# A nanobody interface with an Oscillospiraceae Se/S carrier-like protein

## Sequences and site

Target, a putative Se/S carrier protein-like domain-containing protein from Oscillospiraceae (possibly a single domain of it): MNDAYLMISFENTHSAIQTERLLEPHFKVATMPTLRTVTQSCGISLRLAAEDYELARKMVAESGLSPEMYAIYLVDSNKNVLELSK

Starting binder, a 122-residue nanobody (VHH): QVQLQESGGGLVQAGGSLRLSCAAAGRTDSIRNMGWFRQAPGKEREFVGTMFLSSGSTYYADSVKGRFIISRDNAKNTVYLQMNSLKPEDTAVYYCAAQAGNSRRGRSYQYWGQGTQVTVSS

Predicted structure:
């Protein structure tokens, strides 16, 4: 039913790795290459199921990571992106 | 430029159904996403759901999953929000929003309608 997925992009690799470790115990998290339509980000992003958005965004916001260091996208099967609220 | 106009709001009893429409006008061929938000008095605007127009893929907020369905007409310039099993908590002004995508614009919604009131009585 939902064939879209969540991509979280980061300004640097350290933030991506630390966020992966934060989320890994709670979600199915995979690394993925950052989609080229998302500029000014490091080349590694995190992929999660779209249904994980509400809890995952709350956990990242509460982790203390600066909002400027990441962005959350919904990605469809054609790799179109929509930025969601943090 | 894109213009959005919501319609179909009104008063409905809990457990009932209502269908909202959002008509897009202007440069509608540039629209990549159309979605719905809502805002109750004294609360922040809340995401409801969205549809990627090219793929038809949809995504819904947890609070409305299984009750609300986004659909579109064959011309892809009108989207609908079918709201079923309505609860008093669904009472809000509902806004239609559109993302018109290219590399020089952001990946969030740029165009917004005026809103349509939905009131669910107990």
């Amino acid at each position: 039913m939902n064939d879209a997925y969540l991509m979280i992009s980061f300004e640097n690799t350290h933030s991506a790795i630390q966020t992966e470790r934060l989320l890994e115990p709670h979600f199915k998290v995979a690394t993925m290459p950052t989609l080229r339509t998302v500029t000014q980000s490091c080349g590694i992003s995190l992929r999660l199921a779209a249904e994980d958005y509400e809890l995952a965004r709350k956990m990242v916001a509460e982790s203390g990571l600066s909002p400027e260091m990441y962005a959350i996208y919904l990605v469809d099967s054609n790799k179109n992106v929509l930025e969601l609220s943090k | 430029q894109v213009q959005l106009q919501e319609s179909g709001g009104g008063l409905v009893q809990a457990g009932g159904s209502l269908r909202l429409s959002c008509a897009a006008a202007g440069r509608t061929d540039s629209i990549r996403n159309m979605g719905w938000f809502r805002q109750a008095p004294g609360k922040e605007r809340e995401f409801v759901g969205t549809m990627f127009l090219s793929s038809g893929s949809t995504y819904y907020a947890d609070s409305v999953k299984g009750r609300f369905i986004i659909s579109r007409d064959n011309a892809k310039n009108t989207v609908y929000l079918q709201m079923n099993s309505l609860k008093p908590e669904d009472t809000a002004v509902y806004y239609c929003a559109a993302q018109a995508g290219n590399s020089r614009r952001g990946r969030s919604y740029q165009y917004w309608g005026q809103g349509t009131q939905v009131t669910v009585s107990s």

The site comprised two target strands, Tyr73–Asp76 and Asn80–Glu83, the turn between them, and nearby helix and loop residues. The binder's CDR2 lay over the turn and first strand, while CDR1 and CDR3 met the second. Numbering is sequential along each chain, not by an antibody scheme.

All structures and binding effects are a structure prediction model's estimates, and none was measured. Each round compared a variant with the best design so far, called the template.

## The Asp76–Asn80 turn and its flanking strands

In round 1, S54H was predicted to leave the template the better binder. The binder's Ser54 had hydrogen-bonded to target Asn78 and Asn80, whereas the histidine variant could not be placed reliably. An imidazole can form hydrogen bonds but was probably too large for this spacing.

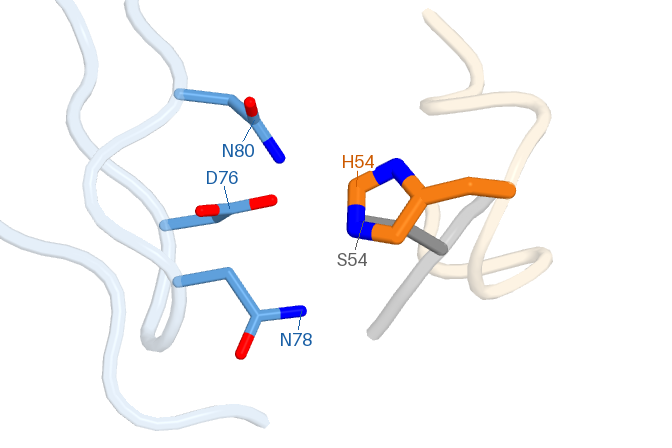
S54H beside target Asp76, Asn78 and Asn80, with the old side chain gray, the new one orange and target residues blue, as in all close-ups. These views use one predicted model apiece and draw its polar contacts as dashes; the text counts only contacts that most of the models share.

Carrying S108G, the round 2 binder was greatly impaired in predicted binding. Ser108 of CDR3 had only grazed target Leu82 and Glu83, so its contacts did not explain why the binding mode became uncertain.

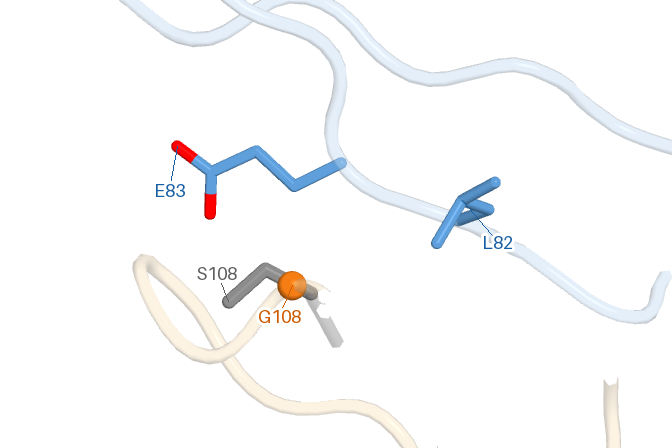
S108G with target Leu82 and Glu83.

The F52N/S54E/S55Q variant of round 3 was modelled as a far worse binder than the template and had no dependable placement. The binder's Phe52 had packed against target Leu74, Asp76, Asn80, Val81 and Leu82, and its Ser55 had hydrogen-bonded to Asp76. Replacing the ring and lengthening both serines altered too much at once to single out a cause.

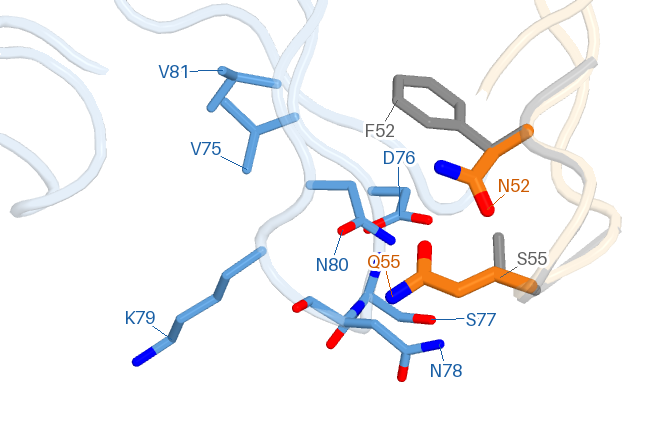
F52N/S55Q, laid onto the template's pose, with target Val75 through Val81.

In round 4, S54F sharply lowered predicted affinity, and the docking became uncertain. A phenyl ring cannot reproduce the serine's hydrogen bonds to target Asn78 and Asn80, and its bulk presumably suited this polar turn poorly.

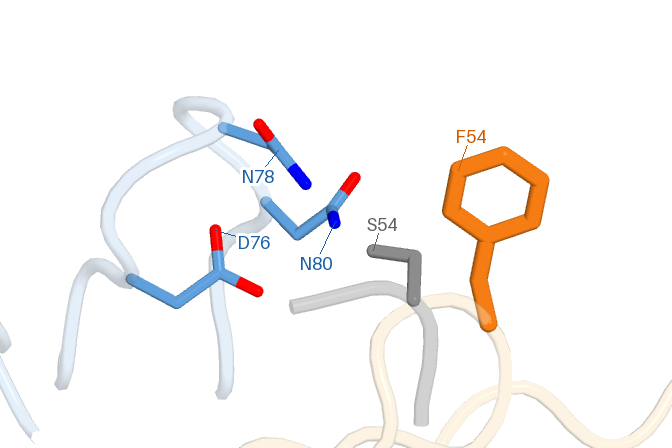
S54F with target Asp76, Asn78 and Asn80.

By the model's reckoning, the S55R variant of round 5 was a much weaker binder. Arginine might have paired with target Asp76 in place of the serine hydroxyl, yet no convincing complex emerged. A close fit apparently mattered more here than complementary charge.

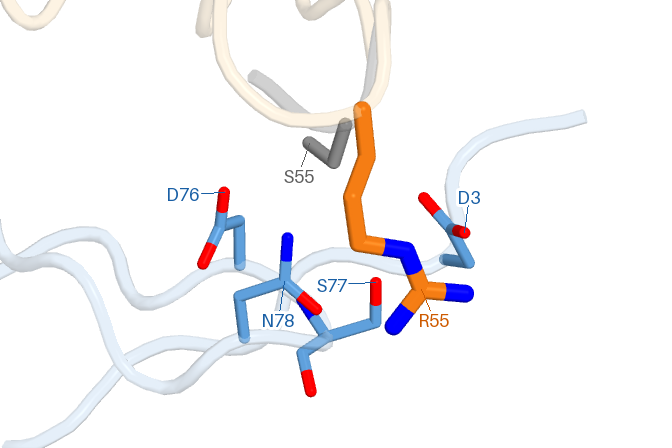
S55R, laid onto the template's pose, with target Asp3, Asp76, Ser77 and Asn78.

In round 6, T50S/F52L/Y59R was expected to associate far less readily than the template, with no settled orientation. The binder's Thr50 had packed on target Leu82. Its Tyr59 had rested on Ala50, Tyr53 and Leu74 and hydrogen-bonded to the Ala50 backbone. Losing two aromatic rings and a methyl group plausibly eroded this packing, although the individual effects were not separated.

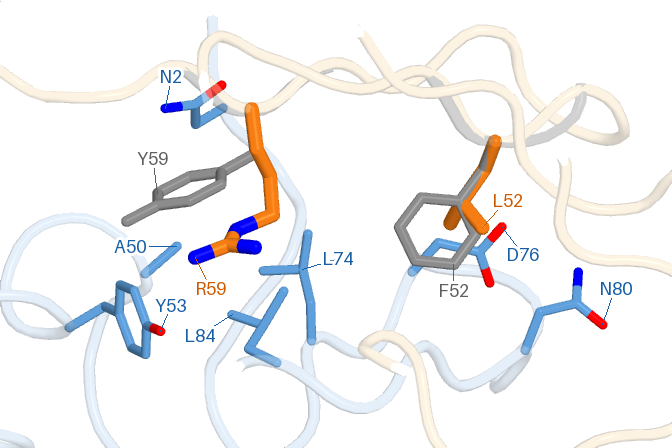
F52L/Y59R, laid onto the template's pose, with target residues including Ala50, Tyr53, Leu74 and Asp76.

With F52K, in round 7, the template was predicted to remain by far the better binder. The phenylalanine had spanned both target strands, and the lysine variant lacked a reliable pose. A flexible, charged chain was probably a poor substitute for a flat ring over Leu74 and Leu82.

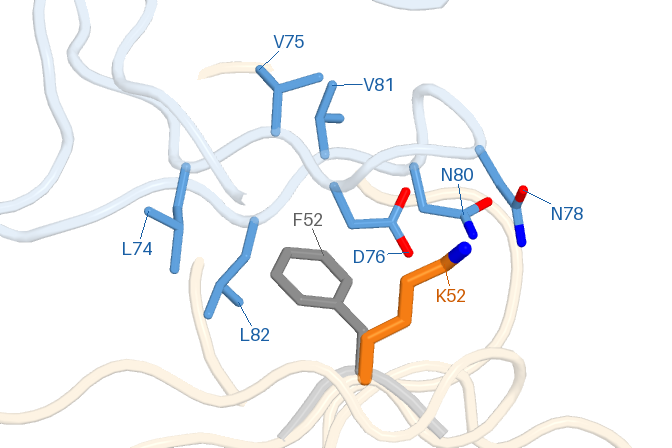
F52K, laid onto the template's pose, with target residues including Leu74, Asp76, Asn80 and Leu82.

Carrying S55N, the round 8 binder was severely impaired in modelled binding and could not be positioned with confidence. Asparagine can donate a hydrogen bond to target Asp76, as serine had, so the contacts alone did not account for a loss this large.

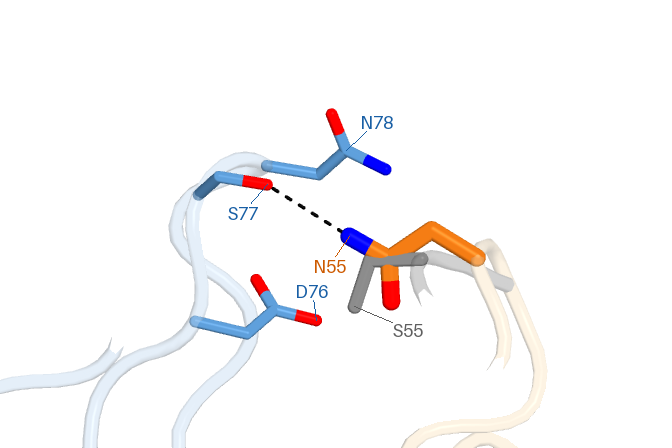
S55N with target Asp76, Ser77 and Asn78.

The T50L variant of round 9 was computed to be a far worse binder, its pose unresolved. Leucine matched the nonpolar character of target Leu82, on which the threonine had packed, but may have needed more room than was available.

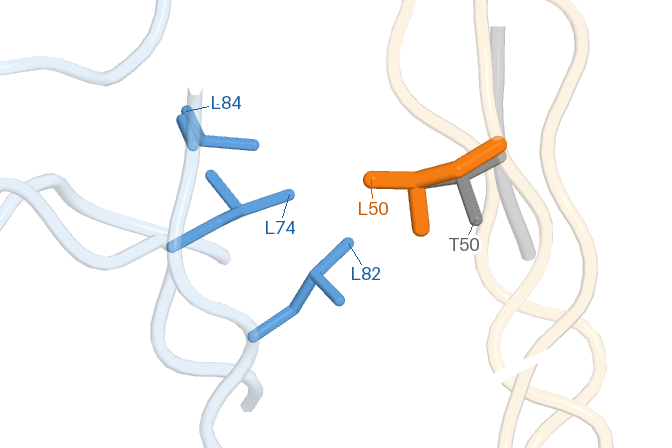
T50L with target Leu74, Leu82 and Leu84.

## CDR1 and CDR3 along Val81–Glu83

In round 10, N33G greatly raised predicted affinity, and the variant became the template. Asn33 of CDR1 had packed on target Leu82, which glycine scarcely reached, and the binder shifted. Its Arg32 gained a hydrogen bond to the target's Val81 backbone, while its Gln99 switched from that backbone to Glu83's and also packed on Glu83. Packing of binder Thr50 on Leu82 and binder Arg107 on Tyr73 was lost. Removing a polar amide from beside the leucine may have helped, though the shift made the cause hard to assign.

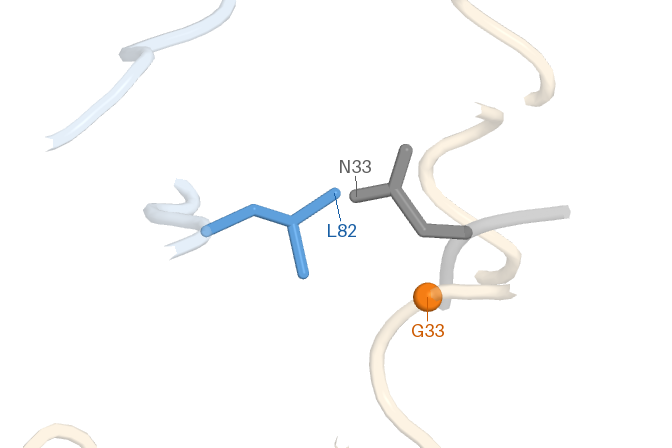
N33G with target Leu82.

By the model's reckoning, the R107L variant of round 11 was a weaker binder than this template. The binder's Arg107 had formed a main-chain hydrogen bond with target Glu83, whereas leucine made only marginal contact there. Its neighbour Ser108 gained packing on target Leu84 but lost a hydrogen bond to the Glu83 backbone. In this setting, the mutation seemed to loosen the loop's hold on the strand.

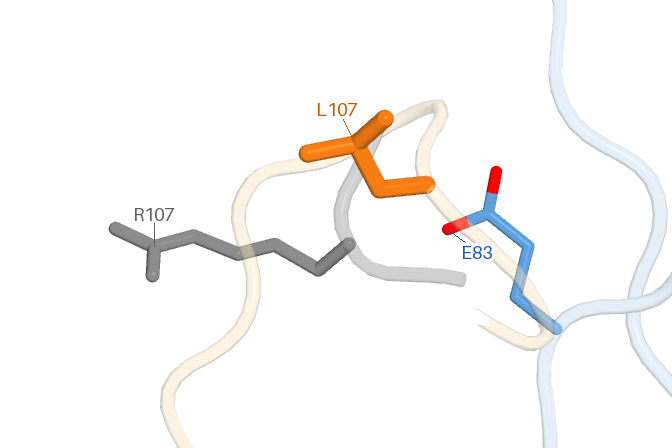
R107L with target Glu83.

In round 12, S54D/Q99M/G106L was expected to associate much less readily, and no trustworthy pose was found. In the template, the binder's Ser54 had hydrogen-bonded to target Asn80, and both its Gln99 and its Gly106 backbone to Glu83. Methionine lacks glutamine's amide, leucine restricts a backbone more than glycine, and aspartate brought negative charge near target Asp76. Any of these could have contributed.

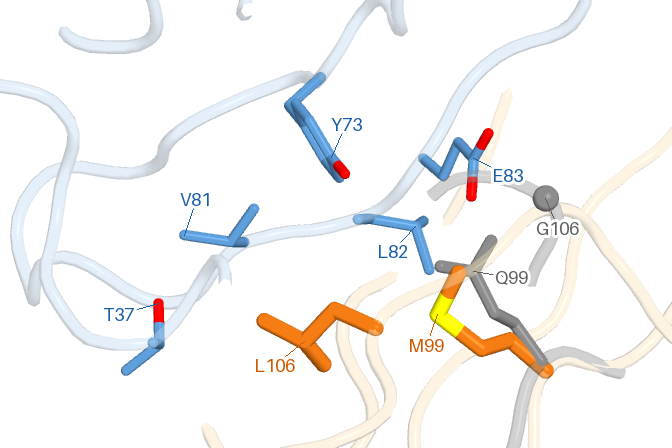
Q99M/G106L with target Thr37, Tyr73 and Val81 through Glu83.

With S55N/S103T/S108D, in round 13, the template was predicted to stay the better binder. This time the binder's Asn55 kept the hydrogen bond to target Asp76, and its Thr103 packed on Tyr73 and Val81, where serine had made only glancing contact. Asp108 still packed on target Glu83 but exchanged serine's hydrogen bond to that backbone for one to Ser85. Adjacent carboxylates may have been unfavourable, but no mutation was isolated on this template.

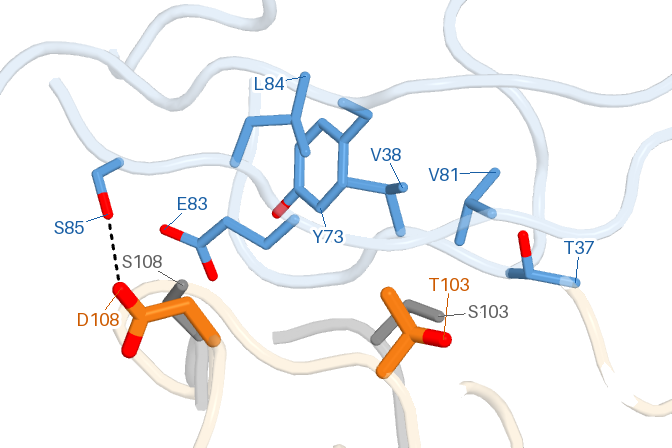
S103T/S108D with target residues including Tyr73, Val81, Glu83 and Ser85.

## The Asp76 edge and the surface around Leu82

Carrying S57T, the round 14 binder was improved in predicted binding and became the template. Ser57 of CDR2 had only brushed target Asp76, whereas threonine packed against it. The added methyl group probably filled a small gap while preserving the hydroxyl.

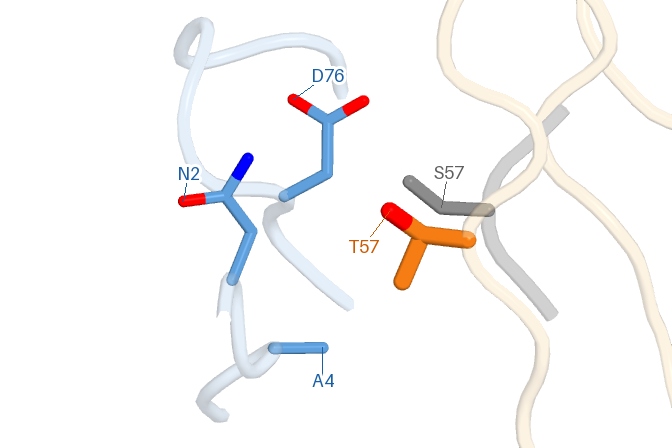
S57T with target Asn2, Ala4 and Asp76.

The G33I/R107L/S108G variant of round 15 was modelled as a better binder than the template and replaced it. The binder's Ile33 packed on target Leu82, which glycine had hardly touched. Its Leu107 packed on Thr37, Tyr73 and Val81 and made a backbone-to-backbone hydrogen bond with Glu83. Gly108 gave up serine's packing and hydrogen bond at Glu83.

The pose also shifted, restoring binder Thr50 against target Leu82 and hydrogen bonds from binder Ser54 to Asn78 and binder Gln99 to the Val81 backbone. The binder's Arg32 lost its hydrogen bond, and its Phe52 drew away from Val75 and Val81. R107L and S108G had each been unfavourable alone on earlier templates, so the gain presumably depended on context, perhaps on a pose that gave both new aliphatic side chains a surface to pack against.

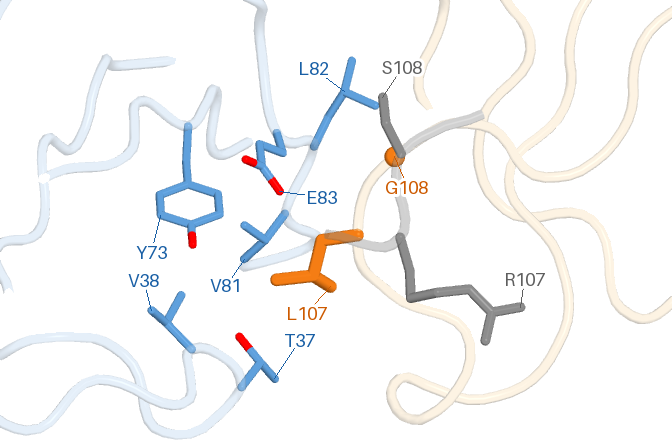
R107L/S108G, with the old binder laid onto the new pose, beside target residues including Thr37, Tyr73, Val81 and Glu83.

In round 16, Y109F kept predicted affinity at about the template's level and was not carried forward. Either ring packed on target Leu82, suggesting that the tyrosine hydroxyl contributed little.

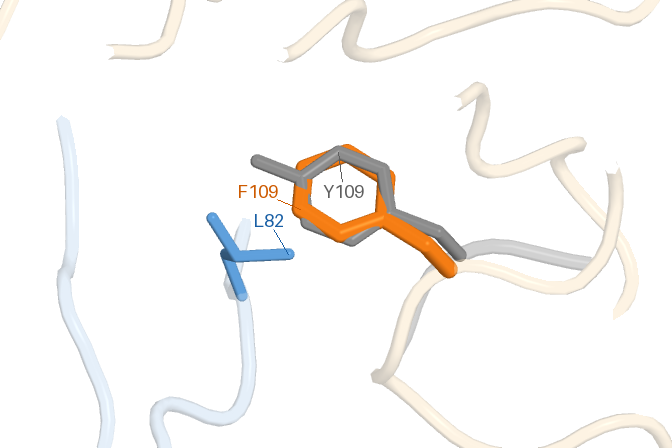
Y109F with target Leu82.

By the model's reckoning, the F52A/Y59E/L107I variant of round 17 was a far weaker binder, with no well-defined pose. It removed the binder's rings from both sides of the CDR2 contact with target Leu74 and changed the branching of the side chain lying on Tyr73 and Val81. Lost aromatic packing was a likely cause, but the isoleucine's share remained unknown.

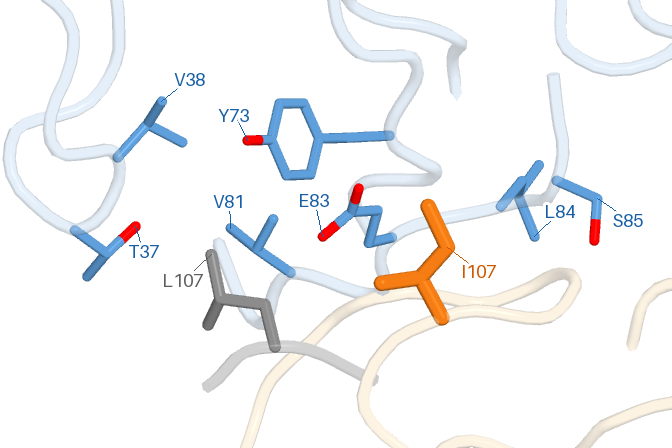
L107I, laid onto the template's pose, with target residues including Thr37, Tyr73, Val81 and Glu83.

In round 18, T50I was expected to associate far less readily than the template, and its placement was unreliable. Isoleucine kept threonine's β-branch but replaced the hydroxyl with an ethyl group. As with leucine, extra bulk against target Leu82 or loss of the hydroxyl may have been responsible.

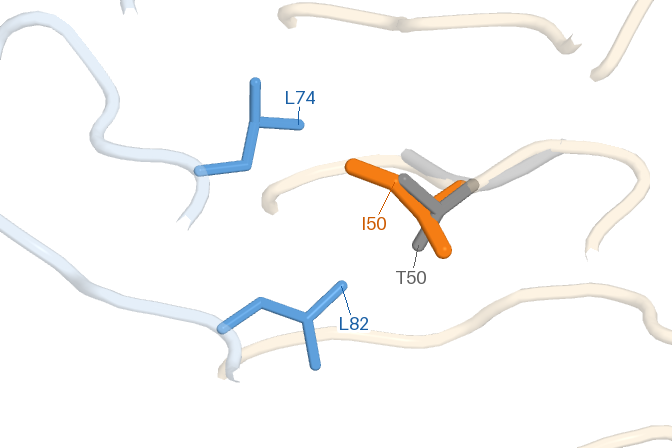
T50I with target Leu74 and Leu82.

## The assembled interface

The best design was that of round 15, which differed from the start by N33I/S57T/R107L/S108G. It was predicted to bind far better than the starting nanobody, through a confidently modelled interface that also placed framework Asp62 against target Glu54.

Final binder: QVQLQESGGGLVQAGGSLRLSCAAAGRTDSIRIMGWFRQAPGKEREFVGTMFLSSGTTYYADSVKGRFIISRDNAKNTVYLQMNSLKPEDTAVYYCAAQAGNSRRGLGYQYWGQGTQVTVSS

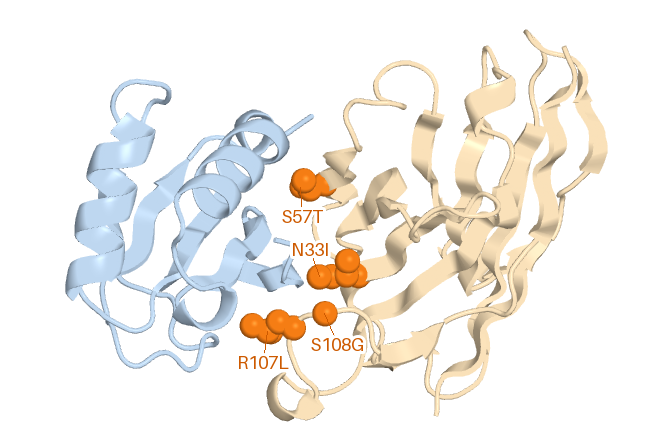
The whole final complex, with the target pale blue, the binder pale orange and side chains that differ from the start as orange spheres.

The predictions favoured a binder that covered target Leu74 and Leu82 with nonpolar surface and met the turn with small hydroxyl side chains. In CDR2, this meant Phe52 across the strands, Tyr59 against target Ala50, Tyr53 and Leu74, and Ser54 and Ser55 hydrogen-bonding to the Asp76–Asn80 turn. Threonine was preferred at binder positions 50 and 57.

Around target Leu82, they favoured glycine or isoleucine over asparagine at binder position 33 and accepted either tyrosine or phenylalanine at 109. CDR3 held the target's Val81–Glu83 backbone through the Gln99 amide and the main chain at 107. Leucine at 107 packed on target Thr37, Tyr73 and Val81, but was favoured only in the design that also carried Ile33 and Gly108.

The changes to avoid, on these predictions, were larger or charged residues at binder positions 54 and 55, bulkier aliphatic residues at 50, loss of the ring at 52 and, less certainly, at 59, and R107L or S108G introduced alone.